The site on this bacterial GIY-YIG domain-containing protein poses a mixed chemical problem. It consists largely of loops, bordered by a strand and the end of a helix, where backbone groups that need hydrogen-bond partners lie among nonpolar proline, cysteine and aromatic side chains. A binder has to cover the nonpolar surface without leaving the polar groups stranded.

Target sequence: MSINIGSYHAEGPFGNENNLQARSGVYVILGRHSTASTWNVVDVGESQNIRERVSNHDRAPCWCGQLSVAAIYADAHNRMLIERQLRAEFNPPCGLI

Starting minibinder, 67 residues: MKKIKFKRKDKDRTQIITAKKKGNKFILIADGKKKNIFEVSEEQAIKILAYFQDKDEKEVKKLLKKL

Predicted structure:
Amino acid sequence: MSINIGSYHAEGPFGNENNLQARSGVYVILGRHSTASTWNVVDVGESQNIRERVSNHDRAPCWCGQLSVAAIYADAHNRMLIERQLRAEFNPPCGLI
Amino acid sequence: MKKIKFKRKDKDRTQIITAKKKGNKFILIADGKKKNIFEVSEEQAIKILAYFQDKDEKEVKKLLKKL
Repeated sequence: MSINIGSYHAEGPFGNENNLQARSGVYVILGRHSTASTWNVVDVGESQNIRERVSNHDRAPCWCGQLSVAAIYADAHNRMLIERQLRAEFNPPCGLI
Repeated sequence: MKKIKFKRKDKDRTQIITAKKKGNKFILIADGKKKNIFEVSEEQAIKILAYFQDKDEKEVKKLLKKL
């Protein structure tokens, strides 16, 4: 299962982190309010282990609708560049440092 | 047309979310290099903007009533 996010072909969207590999990469948190709606980018982050990173985040303070996650696996250098590009592209509202 | 701009600093950049009202819903526009547009309930708008501004939801609700 795949989804295009900006210029990137991501794996997902998945309902939770259990479908993510414990690998280096970029995670994209997607939000919507119903199955009839399209996914919006609500957060973008990077980690050496995106499965662990996503499992430790609580989005409830910011998003109360449906959530999913997509993955772009990349090494340390590339994951930082990808995260920076996608954050500049989408200005995700739920992503804090 | 009424709108409110909410700003926050993200690293070296200023992020802006523009809020507009559409009937019983709100349109939130998170302007990046592409428009990231959210059509959401009042509750969801309040949560996003309170989170974005690091403010109480009551304060945000008061601001949105101006729309």

All structures and binding effects here are model predictions, not experimental findings. Each step makes substitutions in the binder and is compared with the parent, the best design up to that point.

## Step 1: Q44R

Q44R, in the binder's first helix, is predicted to be very harmful. The original Gln44 lies against target His33, Trp63 and Cys64 and hydrogen-bonds to the backbone of Cys62, Cys64 and Gly65. The arginine variant cannot be placed reliably on the target. A longer, charged side chain probably cannot reproduce the fit of the neutral amide, and the parent stays.

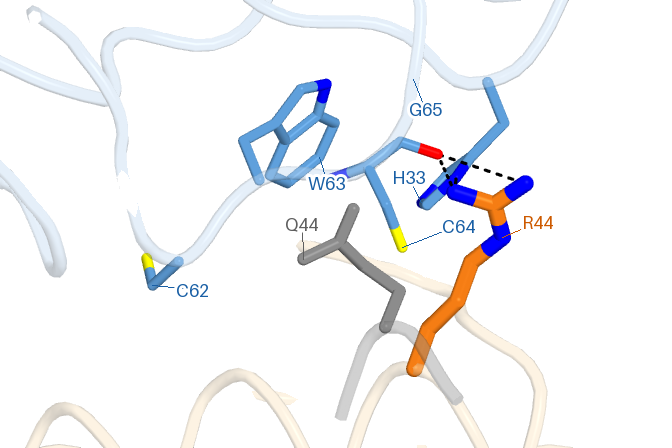
Q44R near target His33 and Cys62 to Gly65, with the old side chain gray, the new one orange and target residues blue. Each close-up shows one of several predicted models, with close polar atoms joined by dashes; a bond that most other predictions lack is treated as absent in the text.

## Step 2: K34T and Y51H

With K34T and Y51H together, predicted affinity rises. In a binder loop, Thr34 trades lysine's salt bridge with target Glu89 for a hydrogen bond and keeps the backbone pairing. In the first helix, Tyr51 rests on target Pro61, Cys62 and Cys94, bonding to the Cys94 backbone. The smaller His51 leaves Pro61, adds Gly95 and Ile97, and bonds to the Gly95 backbone instead. Either substitution could account for the gain, and both enter the parent.

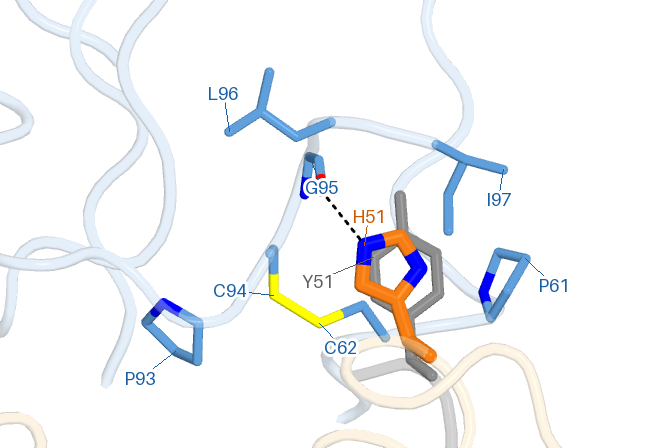
Y51H with target Pro61, Cys62 and Pro93 to Ile97.

## Step 3: E39R

E39R, in the binder's fourth strand, is predicted to be harmless but no improvement. Glu39 only grazes target His33, and Arg39 finds no lasting partner. Binder Val40 also slips off His33. The charge reversal probably matters little because this position is peripheral, and it is not kept.

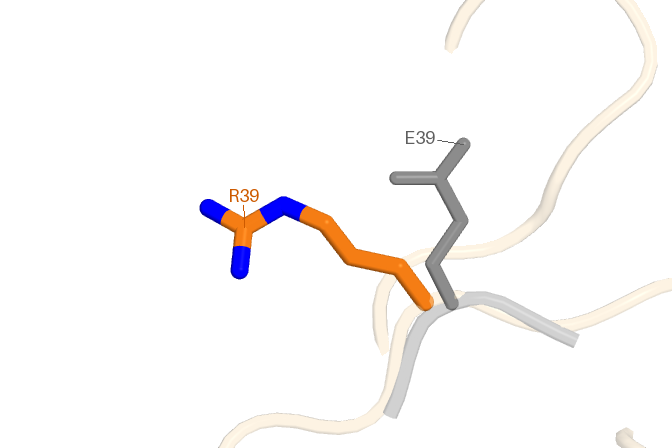
E39R, with no target residue close enough to be drawn.

## Step 4: F38Q

F38Q comes out far behind in the prediction. Phe38, on the fourth strand, sits among target Asn40, Val42, Trp63 and Pro93, while the glutamine variant has no dependable binding arrangement. This largely nonpolar patch appears to need the ring, which a flexible polar amide replaces poorly.

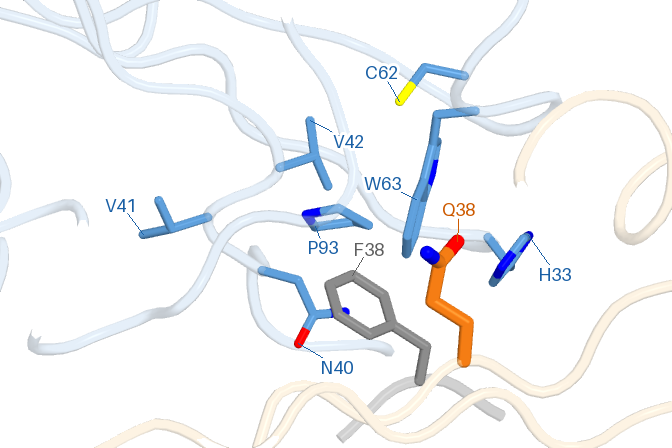
F38Q among target Asn40, Val42, Trp63 and Pro93.

## Step 5: Q15P

Q15P, in the second strand, is predicted to impair binding. Gln15 both touches and hydrogen-bonds to target Asn91, whereas proline only touches it. The salt bridge from binder Asp10 to target Arg87 disappears too. Proline lacks a backbone NH and fits strands badly, so it may disturb its neighbours as well. Gln15 stays.

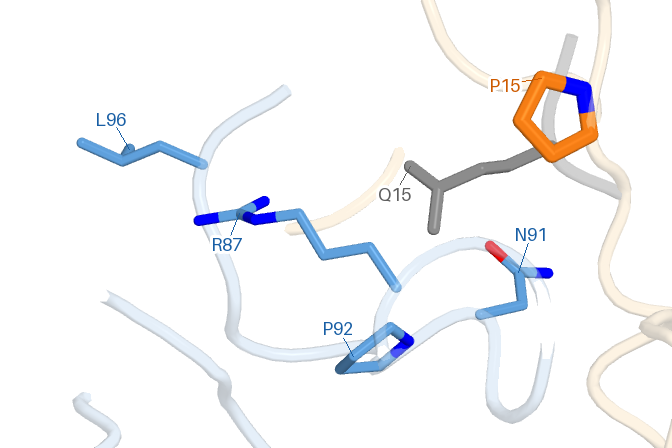
Q15P near target Arg87, Asn91, Pro92 and Leu96.

## Step 6: D10W and N36Y

Predicted affinity falls sharply with D10W and N36Y. In the parent, Asp10 on the first strand pairs with target Arg87 and touches Leu96. Asn36, on the fourth, hydrogen-bonds to the backbone of target Val41 and Phe90. The variant yields no trustworthy complex. Both substitutions put a bulky ring in place of a small polar group, so either may be responsible, and neither is kept.

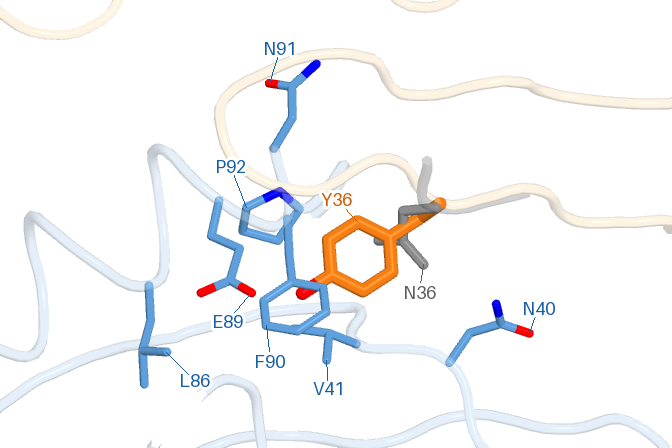
N36Y laid onto the earlier design's pose, near target Asn40, Val41, Phe90 and Asn91.

## Step 7: D10E

D10E leaves predicted binding about where it was. Glutamate preserves the salt bridge to target Arg87 and the contact with Leu96, and its longer chain also lies along Arg87. Either acid seems able to do the job, and the parent retains Asp10.

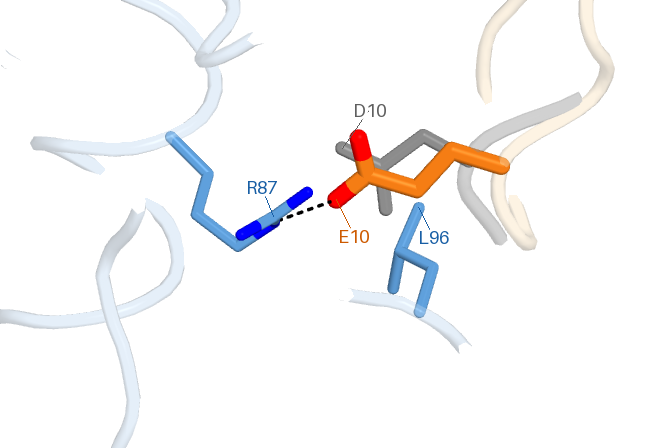
D10E beside target Arg87 and Leu96.

## Step 8: Q44K

Q44K is predicted to impair binding severely. Lysine still touches target His33 and Cys64, but loses glutamine's contact with Trp63 and its hydrogen bonds to the Cys62 and Cys64 backbone. An amide can both donate and accept hydrogen bonds, whereas lysine and arginine only donate, which may explain why neither suits this loop.

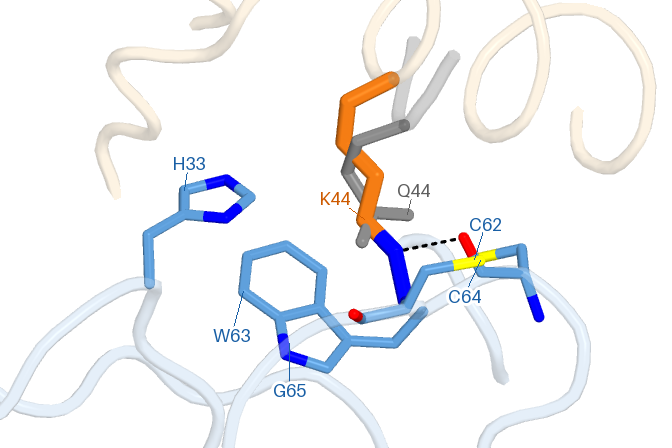
Q44K with target His33 and Cys62 to Gly65.

## Step 9: D31L

D31L, in the third strand, comes out ahead in the prediction and joins the parent. Both residues hydrogen-bond to target Asn91 through their backbone, so the contacts do not explain the gain. Leucine may favor the strand conformation, or remove the cost of holding a charge near the interface.

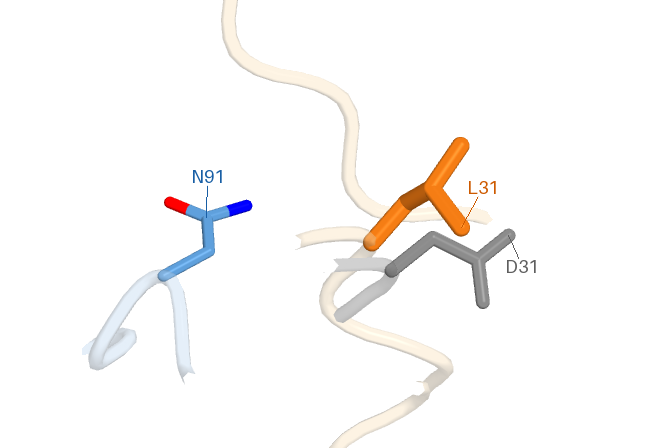
D31L next to target Asn91.

## Step 10: I37Q and Q44R

The pair I37Q and Q44R is predicted to be very harmful. On the fourth strand, Gln37 keeps isoleucine's backbone bond to target Asn40. Arg44, however, retains only contact with target Cys64 and none of glutamine's hydrogen bonds. Nearby contacts shift too, with binder Lys47 leaving target Cys62. Since Q44R alone does so poorly in step 1, it is the likely cause, and the effect of I37Q is unresolved.

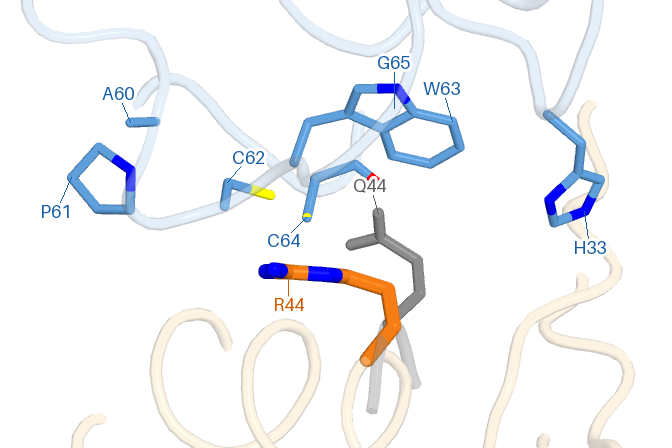
Q44R near target His33 and the loop from Ala60 to Gly65.

## Step 11: F38Y and I48F

F38Y with I48F comes out far behind in the prediction, with no credible placement on the target. In the parent, Phe38 and the first helix's Ile48 both lean on target Trp63. Adding a hydroxyl to one and enlarging the other may overcrowd this nonpolar spot, though their effects cannot be separated. Both are dropped.

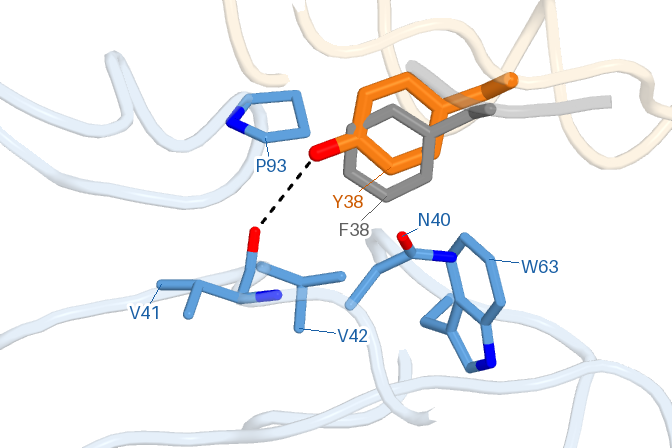
F38Y among target Asn40, Val41, Val42, Trp63 and Pro93.

## Step 12: K47V

Predicted affinity falls with K47V, in the first helix. Valine touches target Cys62 and Cys64 just as lysine does, and binder Val40 gains contact with target Trp63, so the contacts offer no clear reason. Lysine's flexible chain may fit the surface better, and valine is less comfortable in a helix. Lys47 stays.

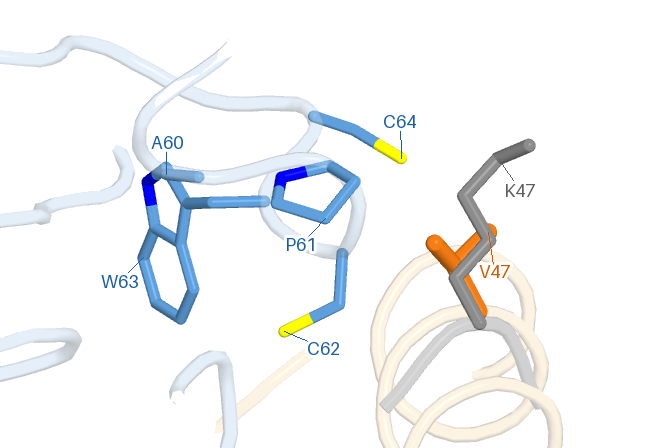
K47V with target Ala60 to Cys64.

## Step 13: D10G and Q44R

Together, D10G and Q44R are predicted to impair binding greatly, and the model finds no convincing complex. Glycine removes a side chain that, in this parent, touches target Ile97, while arginine again replaces the amide bonded to the target's Cys62 and Cys64 backbone. Q44R could explain the result alone, so little is learned about Gly10.

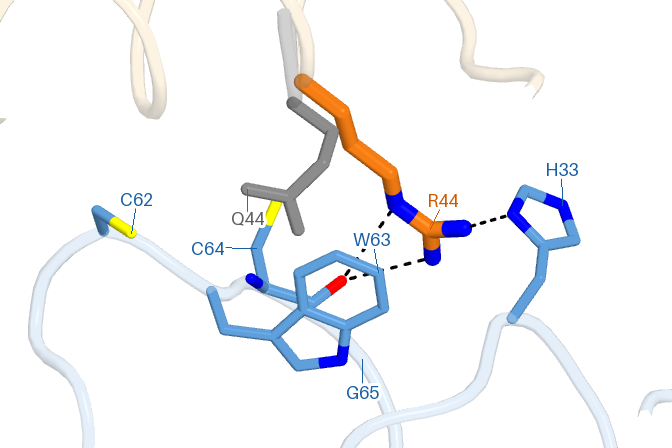
Q44R beside target His33, Cys62, Trp63, Cys64 and Gly65.

## Step 14: R13N

R13N, in the second strand, makes no appreciable difference to the prediction. Arg13 merely brushes target Ala88, and Asn13 makes no persistent contact, although binder Val40 picks up target Trp63. The position appears to contribute little, and the parent is unchanged.

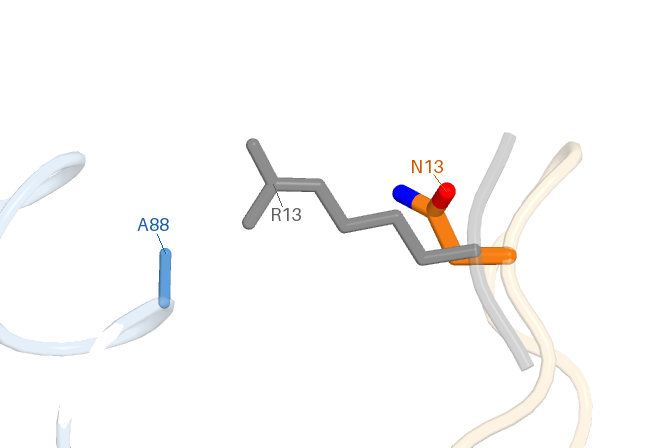
R13N near target Ala88.

## Step 15: S41P

S41P is predicted to be helpful and is carried forward. Ser41, in the binder loop before the first helix, has no stable target contact, but the proline ring rests on target His33. Binder Gln44 also regains its bond to the target's Gly65 backbone, while binder Arg8 loses one to Gly95. Proline may both add packing and stiffen the approach to the helix, helping to position Gln44.

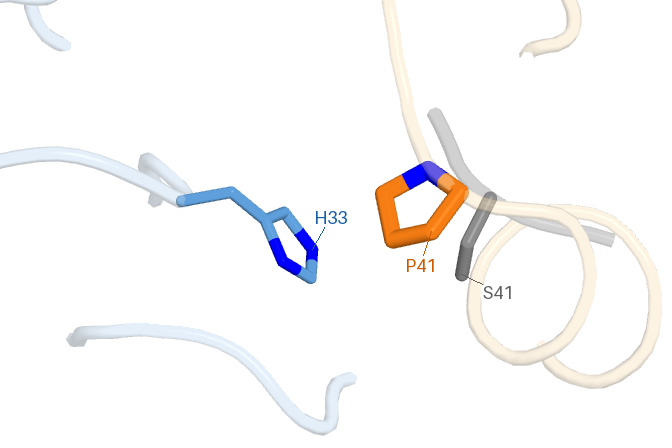
S41P beside target His33.

## Step 16: R8Q and I16Q

R8Q combined with I16Q comes out behind in the prediction. On the first strand, Gln8 gives up arginine's contact with target Ile97. On the second, Gln16 loses isoleucine's backbone bond to target Asn91, and neighbouring Ile17 lifts off target Pro93. This edge of the sheet seems to loosen, but neither substitution can be singled out. Both are discarded.

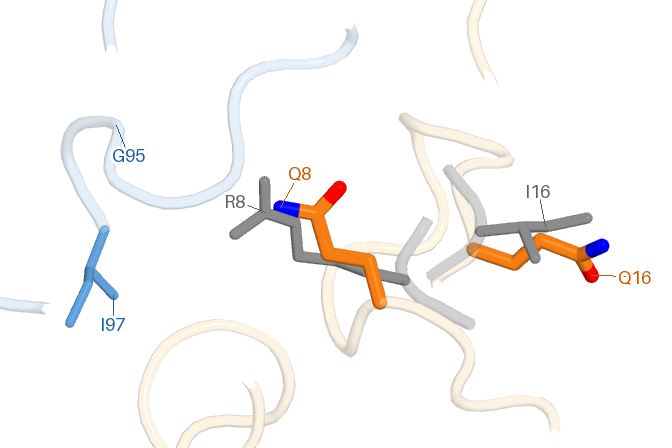
R8Q and I16Q, with target Gly95 and Ile97.

## Step 17: Q44N

Q44N is predicted to be harmful, though less so than arginine or lysine at this position. Asparagine keeps the packing and the hydrogen bonds to target His33 and the Cys62 and Cys64 backbone, but misses Gly65. The amide chemistry seems to fit, with the shorter side chain lacking glutamine's reach. Gln44 remains.

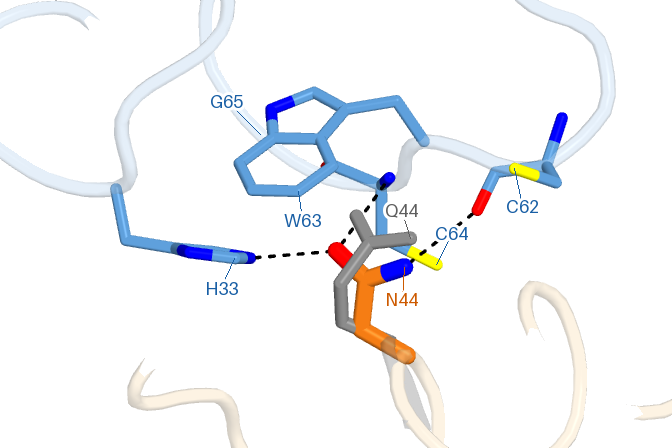
Q44N with target His33 and Cys62 to Gly65.

## Step 18: N36Y and K47L

With N36Y and K47L, predicted affinity falls steeply. Leu47 keeps lysine's contacts with target Cys62 and Cys64. Tyr36 spreads onto target Asn40 and Val41 but loses the bond to the Phe90 backbone, and binder Lys33 and Thr34 lose their backbone pairing with target Glu89. The ring may wedge that loop away. This would agree with step 6, but N36Y is never tested alone, and Leu47 may contribute.

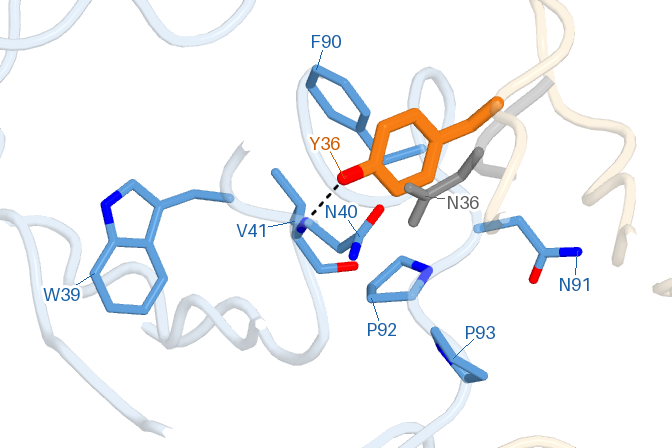
N36Y near target Asn40, Val41 and Phe90 to Pro93.

## Step 19: K47Y

K47Y is predicted to impair binding. Tyrosine keeps lysine's contacts with target Cys62 and Cys64, adds Pro61 and Trp63, and bonds to the Pro61 backbone. Elsewhere, binder Ile17 leaves target Pro93 and binder His51 loses its bond to target Gly95. The ring may gain its local contacts by shifting the binder out of position, and it is not kept.

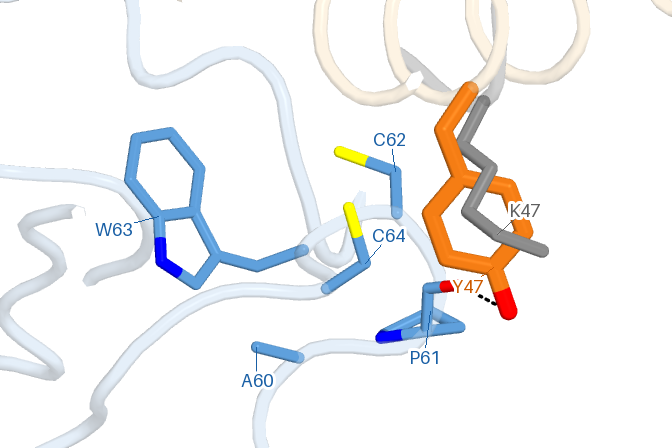
K47Y against target Ala60 to Cys64.

## The resulting design

The best design is the one from step 15, carrying D31L, K34T, S41P and Y51H. It comes out far ahead of the start in the prediction, with a confidently modelled interface.

Final sequence: MKKIKFKRKDKDRTQIITAKKKGNKFILIALGKTKNIFEVPEEQAIKILAHFQDKDEKEVKKLLKKL

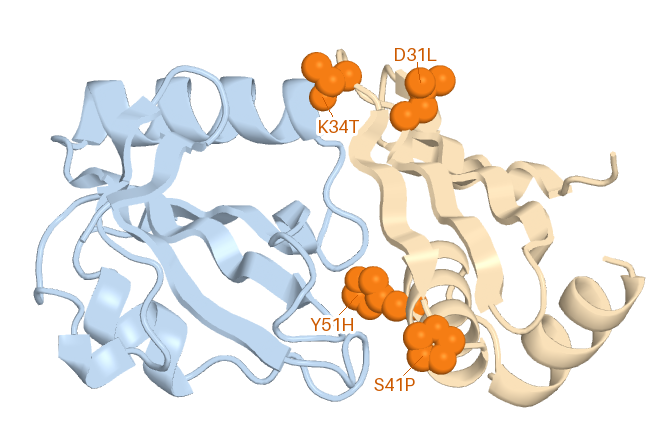
The final complex, with the target pale blue, the binder pale orange and side chains that differ from the start as orange spheres.

## What the target wants

The predictions favor glutamine at binder position 44, a neutral amide long enough to bond along the target backbone from Cys62 to Gly65. They also favor phenylalanine at 38, which joins binder Ile48 in covering target Trp63 and Pro93. Around this centre, binder Pro41 rests on target His33, and Lys47 is preferred to valine or tyrosine against target Cys62 and Cys64.

The rest of the modelled interface relies heavily on backbone hydrogen bonds. Binder Asn36, a small amide, links target Val41 and Phe90, the loop at Lys33 and Thr34 pairs with target Ala88 and Glu89, and the binder backbone at 16 and 31 meets target Asn91. Leucine is favored over aspartate at 31, and Thr34 and His51 are supported as a pair. Binder positions 13 and 39 tolerate the changes tried, and position 10 accepts either acid.

The predictions argue against a positive charge or a shorter amide at 44, glutamine at 38 and proline at 15. With less certainty, they disfavor extra bulk at 36, 38 or 48. Added contacts at one position are not expected to help if they cost the surrounding backbone hydrogen bonds.